Designing a minibinder for a bacterial MmcQ/YjbR family DNA-binding protein

The target sequence, which may be one domain of the protein: MARAGRCRCRPGRVQAGCRVSARGSPPLDRALVNLSTARRLALSLPDVTEEDHHGRPSFRVRGRIFATVPDQEHLNIFIEPMDVDGVVRLDPDVFAPVMWGQEVKGVRVHLPRASSVMVRDLLTAAWRRKAPKRGR

The starting binder, 64 residues long: DVYKKIEKFFEDLIKDKDLTVLEMMDKLDMEAEDIIEDDVENEEQKKTVLKMQKEMLKYIKTLQ

Here is the predicted structure of the unmutated complex.
Amino acid sequence: MARAGRCRCRPGRVQAGCRVSARGSPPLDRALVNLSTARRLALSLPDVTEEDHHGRPSFRVRGRIFATVPDQEHLNIFIEPMDVDGVVRLDPDVFAPVMWGQEVKGVRVHLPRASSVMVRDLLTAAWRRKAPKRGR
Amino acid sequence: DVYKKIEKFFEDLIKDKDLTVLEMMDKLDMEAEDIIEDDVENEEQKKTVLKMQKEMLKYIKTLQ
Repeated sequence: MARAGRCRCRPGRVQAGCRVSARGSPPLDRALVNLSTARRLALSLPDVTEEDHHGRPSFRVRGRIFATVPDQEHLNIFIEPMDVDGVVRLDPDVFAPVMWGQEVKGVRVHLPRASSVMVRDLLTAAWRRKAPKRGR
Repeated sequence: DVYKKIEKFFEDLIKDKDLTVLEMMDKLDMEAEDIIEDDVENEEQKKTVLKMQKEMLKYIKTLQ
């Protein structure tokens, strides 16, 4: 049989060859989220403005804050406090709780390690908490 | 009674030893925004709450 020259990647670690073909581009889930990307995601939501908040950028829906920027690599997103622990457990290297005193207020996201899909979902959830209720 | 609600919140806020000045400002802003959305009934009340918020922030900044 003429299988001489075959790669030896077979047994359990095998098909590493598939990875080789993807070498040219970063995986979508590993795309870096920087502050510019986070800003675009927040501003894509209805009625959102970016305003200064005591020396830090903030994102507001009709005046109500749902996210702030503490520094160039992090985003504070004010989701429902009871959901914070679940989000942090998904990836503690990316997500940490935002505490004001003893009160949990949301999640801090380390943008360089976060996926853009996750950041968008968190921003949408926080925005939804603060957006005007329908019918009022 | 919207005014009593924010005044009580402010009194408790400035007594909390666990809060930094920035955290106090953030908590006050969030509460005032919620009161305006949930409890304020007219534009006059809204203007008054906003004015109270500005004065409360000014006081909080002196605690530095």

The binder lays its second helix across a site rich in basic and aromatic residues. The target's strands supply His53, Arg60, Arg64, Ile65, Trp100, Glu103 and Lys105, its loops add His54, Phe78 and Gln102, and a helix contributes Lys130. None of these binders has been made or tested, so every structure and binding effect here is a prediction. Each mutant is compared with the parent, meaning the best design up to that point.

Leu57, in the binder's third helix, rests against the target's His54. Does p.Leu57Asn improve the predicted affinity? No, it holds steady, and the parent stays. Asparagine also rests against His54, while the binder's Leu19 picks up a contact with the target's Trp100. Position 57 apparently does not need a hydrophobic side chain.

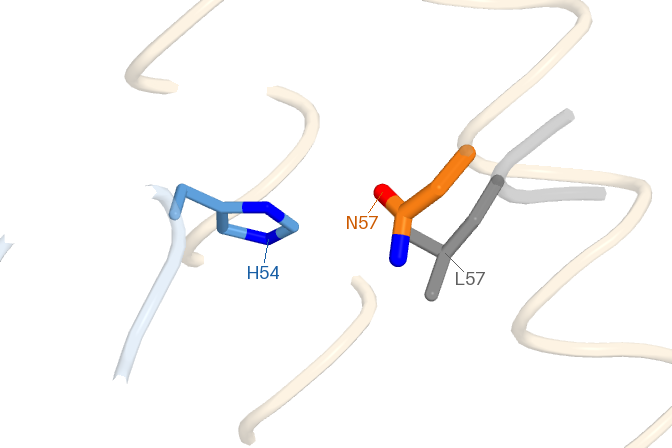
The change p.Leu57Asn beside the target's His54, with the old side chain in gray, the new one in orange and target residues in blue. These views use one predicted model apiece and draw its polar contacts as dashes; the description keeps to bonds found in a majority of the models.

The next mutant combines p.Met25Ser, p.Lys27Val, p.Asp29Leu and p.Glu37Gln in the second helix. In the parent, Met25 touches the target's His54, Lys27 lies on Trp100 and pairs with Glu103, Asp29 touches His53 and hydrogen-bonds to His54, and Glu37 meets Arg64. Is predicted binding left intact? No, it is impaired, and the mutant has no reliable placement on the target. Losing the salt bridge and the hydrogen bond could explain this, though no single change can be blamed.

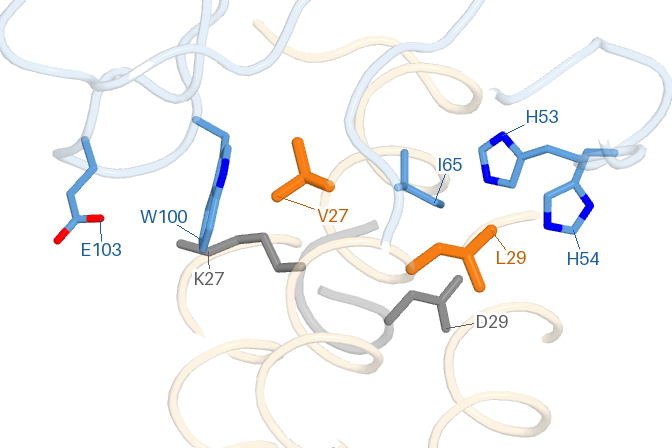
The changes p.Asp29Leu and p.Lys27Val, with the target's His53, His54, Ile65, Trp100 and Glu103.

Would the binder be expected to bind better or worse after p.Lys27Glu alone, which reverses the charge of the residue lying on the target's Trp100 and pairing with Glu103? Worse, apparently. The model no longer settles on a bound arrangement. Glutamate would face Glu103 with a like charge, so an attraction probably turns into a repulsion.

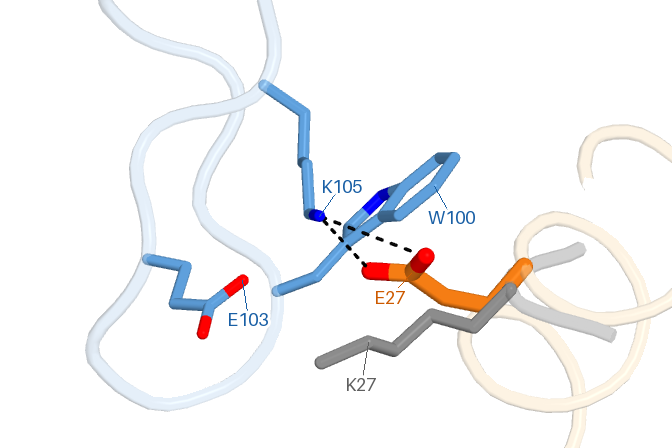
The change p.Lys27Glu, with the target's Trp100, Glu103 and Lys105.

Does p.Leu57Ser, which shrinks the binder's side chain against the target's His54, reduce the computed affinity? No, it seems steady, and the parent is kept. Serine only grazes His54. Together with the asparagine result, this suggests that the contact contributes little.

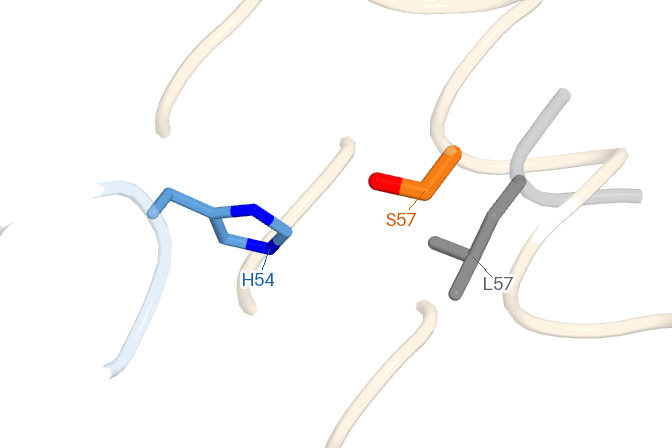
The change p.Leu57Ser beside the target's His54.

Now take p.Leu22Arg, p.Glu23Ile, p.Met30Arg and p.Asp34Trp together. The binder's Leu22 touches the target's Arg56, Glu23 touches Trp100, Met30 sits against Phe78 and Trp100, and Asp34 forms salt bridges with Arg64 and Lys130. Does this set improve the predicted affinity? No, affinity drops, and no convincing complex emerges. Adding arginines and removing acids plausibly suits this basic surface poorly, but the individual effects cannot be separated.

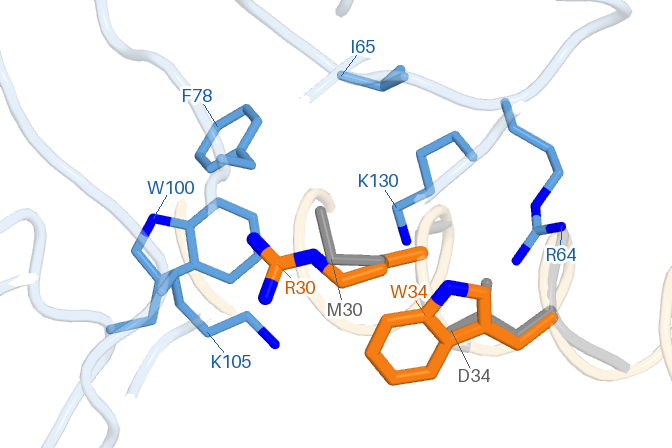
The changes p.Met30Arg and p.Asp34Trp, overlaid on the parent's pose, with the target's Arg64, Ile65, Phe78, Trp100, Lys105 and Lys130.

Does p.Met30Tyr, which puts a ring in place of the methionine against the target's Phe78 and Trp100, leave modelled binding intact? Yes, and it improves it greatly, so this mutant becomes the parent. Tyr30 keeps those neighbours, reaches Ile65, Lys105 and Lys130, and hydrogen-bonds to Lys130. The ring probably fills this hydrophobic patch more fully, while its hydroxyl suits the polar rim.

Other binder residues adjust as well. Leu19 meets the target's Trp100, the backbone of Met25 hydrogen-bonds to His54, and Glu31 pairs with Lys105, although Glu33 loses its hydrogen bond to the backbone of Ile65.

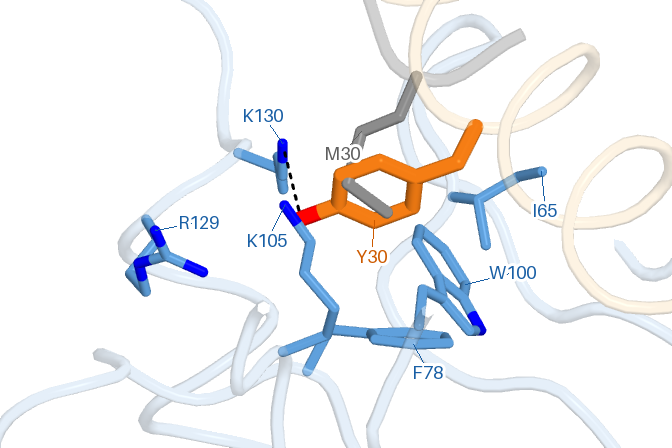
The change p.Met30Tyr, with the target's Ile65, Phe78, Trp100, Lys105, Arg129 and Lys130.

Asp18, in a binder loop, leans on the target's Gln102 in this parent. Is binding predicted to be better or worse after p.Asp18Ser? Worse, so aspartate stays. Serine makes only glancing contact with Gly101 and Gln102. The shorter side chain may reach the target less well, or the lost negative charge may matter near so basic a site.

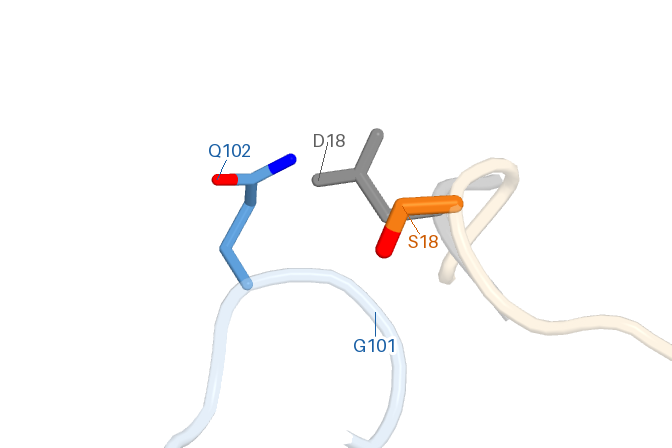
The change p.Asp18Ser, with the target's Gly101 and Gln102.

Another mutant joins p.Tyr3Phe and p.Lys4Asp in the first helix, p.Lys17Pro in the following loop and p.Met56Val in the third helix. None of the old residues is in steady contact with the target. Does the set reduce the predicted affinity? No, affinity seems to increase, and the whole set is carried into a new parent. The new residues also make no lasting contact, so the interface does not explain the gain. A stiffer loop or a more negative overall charge might help, but neither is tested alone.

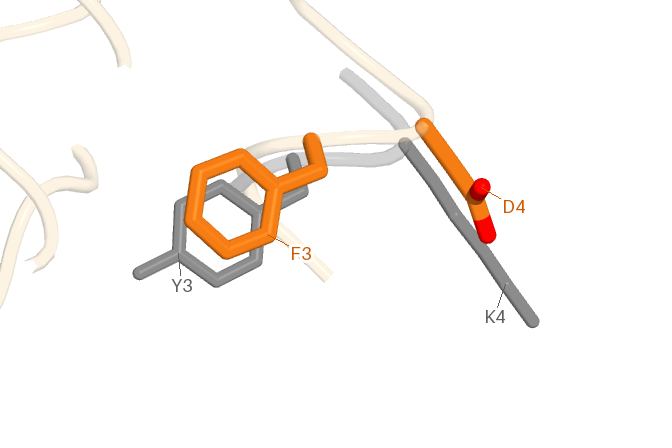
The changes p.Tyr3Phe and p.Lys4Asp, with no target residue near enough to draw.

What about p.Glu23Asn, p.Tyr30Arg, p.Asp34Ser and p.Glu37Arg? The binder's Glu23 touches the target's Trp100 and hydrogen-bonds to the backbone of Gly101, Tyr30 fills the patch by Phe78, Asp34 pairs with Arg64 and Lys130, and Glu37 lies against Arg64. Does predicted affinity improve? No, it drops sharply, and the binder's position becomes uncertain. The ring and the acids are gone, and the new arginines would sit near positive target residues, any of which could contribute.

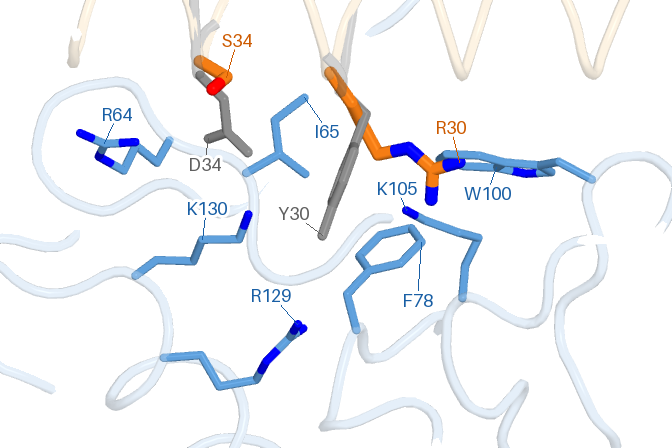
The changes p.Tyr30Arg and p.Asp34Ser, overlaid on the parent's pose, with target residues including Arg64, Phe78, Trp100, Lys105 and Lys130.

Consider p.Met25Leu, p.Glu31Ile, p.Asp34Glu and p.Glu37Asp. Met25 holds the target's His54 through both side chain and backbone, Glu31 pairs with Lys105 while lying near the like-charged Glu103, Asp34 bridges Arg64 and Lys130, and Glu37 touches Arg64. Does computed binding survive intact? No, it is badly impaired.

Leu25 still touches the target's His54 but loses the backbone hydrogen bond, Ile31 lies on Trp100, and Glu34 only brushes Lys130. Asp37 gains a salt bridge to Arg64 as the binder's Asp38 loses its own, and Tyr30 slips off Lys105. New hydrogen bonds from the binder's Asp26 to Thr68 and from Glu33 to the Ile65 backbone evidently do not compensate. The length and placement of the acids may matter as well as their charge.

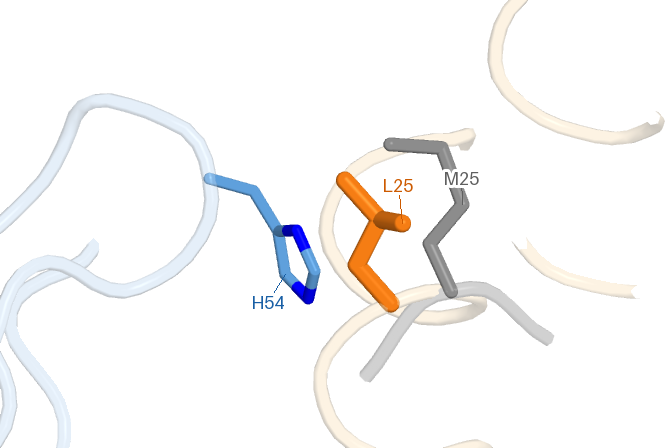
The change p.Met25Leu beside the target's His54.

Next come p.Asp26Glu, p.Tyr30Phe, p.Glu37Ile and p.Asp38Glu. The binder's Asp26 hydrogen-bonds to the target's His53 and touches Trp100, Tyr30 offers its hydroxyl to Lys130, Glu37 touches Arg64, and Asp38 pairs with Arg64. Should this mutant bind better or worse in the model? Much worse, with no dependable bound pose. Phenylalanine cannot make tyrosine's hydrogen bond, and the longer acids may overshoot their partners, but the changes are not tested separately.

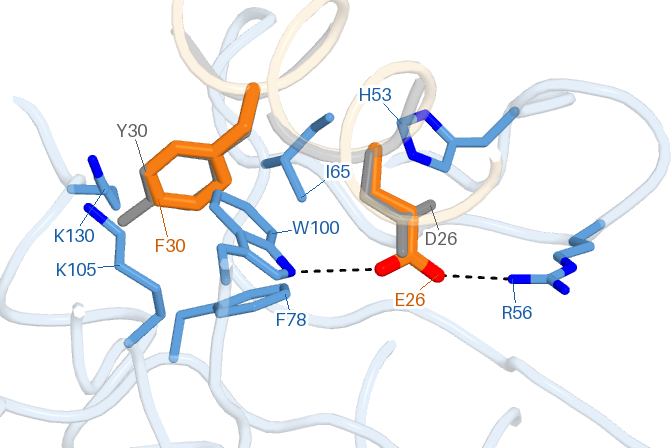
The changes p.Tyr30Phe and p.Asp26Glu, with target residues including His53, Arg56, Phe78, Trp100 and Lys130.

Does p.Glu11Lys, at a first-helix position with no lasting target contact, reduce the expected affinity? No, affinity seems steady, and the parent is unchanged. Lysine stays clear of the target too. This charge reversal is probably tolerated because it lies outside the interface, unlike the one at position 27.

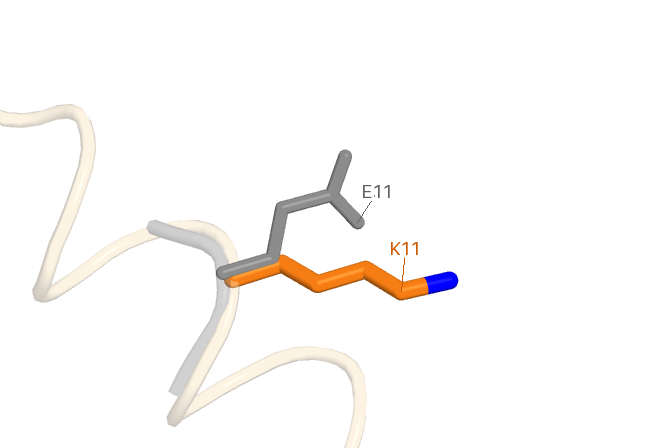
The change p.Glu11Lys, with no target residue near enough to draw.

A further mutant restores starting residues through p.Phe3Tyr, p.Asp4Lys and p.Tyr30Met, and adds p.Gln53His in the third helix. Of the residues replaced, only Tyr30 steadily touches the target, around Phe78, Trp100 and Lys130. Is the predicted affinity improved? No, it falls steeply, and the model cannot place the binder with confidence. Losing tyrosine is the likeliest cause, given its effect when introduced alone, though the other changes may add to the loss.

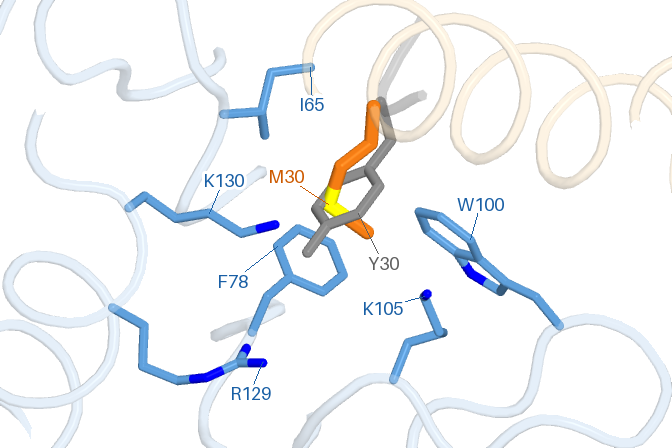
The change p.Tyr30Met, with the target's Ile65, Phe78, Trp100, Lys105, Arg129 and Lys130.

Phe10, in the binder's first helix, has no steady contact with the target. Does p.Phe10Asn leave predicted binding intact? No, it impairs it severely. Asparagine does not engage the target either, so contacts offer no explanation. Phenylalanine may belong to the binder's hydrophobic core, where a small polar residue could loosen the support for the binding helix.

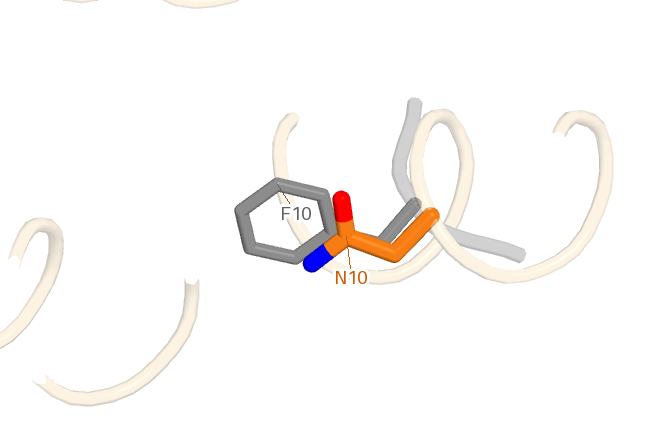
The change p.Phe10Asn, with no target residue near enough to draw.

Suppose p.Asp26Glu is combined with p.Tyr30Trp, p.Glu37Ser and p.Leu57Met. In the parent, Asp26 meets the target's His53 and Trp100, Tyr30 spans the patch from Ile65 to Lys130, Glu37 touches Arg64, and Leu57 touches His54. Would modelled binding be better or worse? Far worse, and no trustworthy complex forms. Tryptophan may be too bulky, and it lacks the hydroxyl. However, this mutant and the phenylalanine one both also alter Asp26 and Glu37, so neither ring is judged alone.

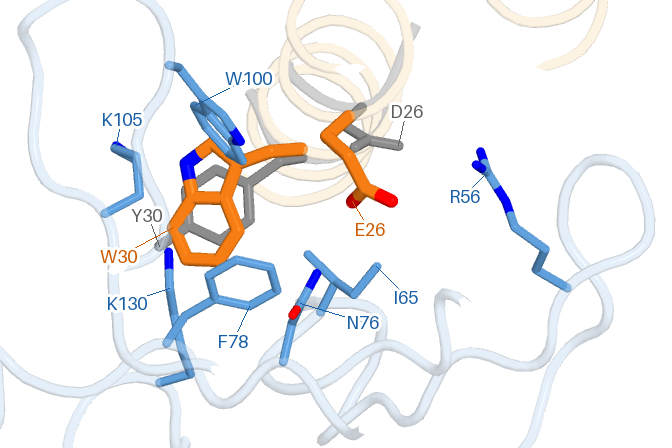
The changes p.Tyr30Trp and p.Asp26Glu, with target residues including Arg56, Ile65, Asn76, Phe78, Trp100 and Lys130.

The binder's Asp29 lies against the target's His53 and His54 and hydrogen-bonds to each. Does p.Asp29Ser reduce the predicted affinity? Yes, it seems to decrease greatly. Serine keeps the hydrogen bond to His54 but loses His53 and the close packing, and the binder's Glu33 leaves the target's Gly63. A branched carboxylate can probably span the histidines in a way that a short hydroxyl cannot.

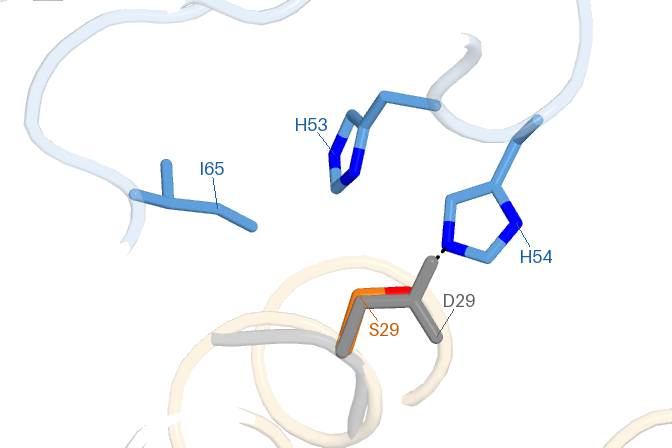
The change p.Asp29Ser, with the target's His53, His54 and Ile65.

The best design overall therefore carries p.Met30Tyr together with p.Tyr3Phe, p.Lys4Asp, p.Lys17Pro and p.Met56Val. It is predicted to bind far better than the starting binder, with a confidently modelled interface.

Its sequence is: DVFDKIEKFFEDLIKDPDLTVLEMMDKLDYEAEDIIEDDVENEEQKKTVLKMQKEVLKYIKTLQ

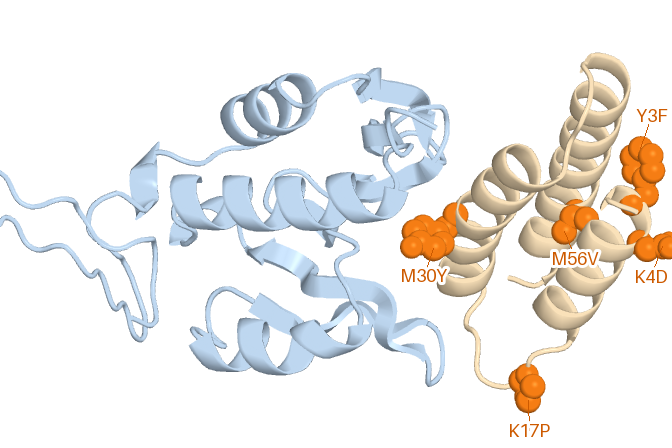
The final complex, with the target in pale blue, the binder in pale orange and the side chains that differ from the start as orange spheres.

So what does this target want from a binder? The predictions favor a helix with tyrosine at position 30, its ring against the target's Ile65, Phe78 and Trp100 and its hydroxyl at Lys130. They favor aspartate at 29 for His53 and His54, and lysine at 27 for Trp100 and Glu103. Around these, the best model places the binder's Asp26 at His53, Glu31 at Lys105, Glu33 at Arg60, Asp34 at Arg64 and Lys130, and Glu37 and Asp38 at Arg64, although none of these acids is tested singly. The binder's Leu19 and Glu23 also lie on Trp100, and Met25 on His54.

The predictions disfavor an acid at binder position 27, serine at 18 or 29, asparagine in place of Phe10, and combinations that strip or resize the interface acids or bring arginines toward the basic site. Positions 11 and 57 appear tolerant of the changes tried.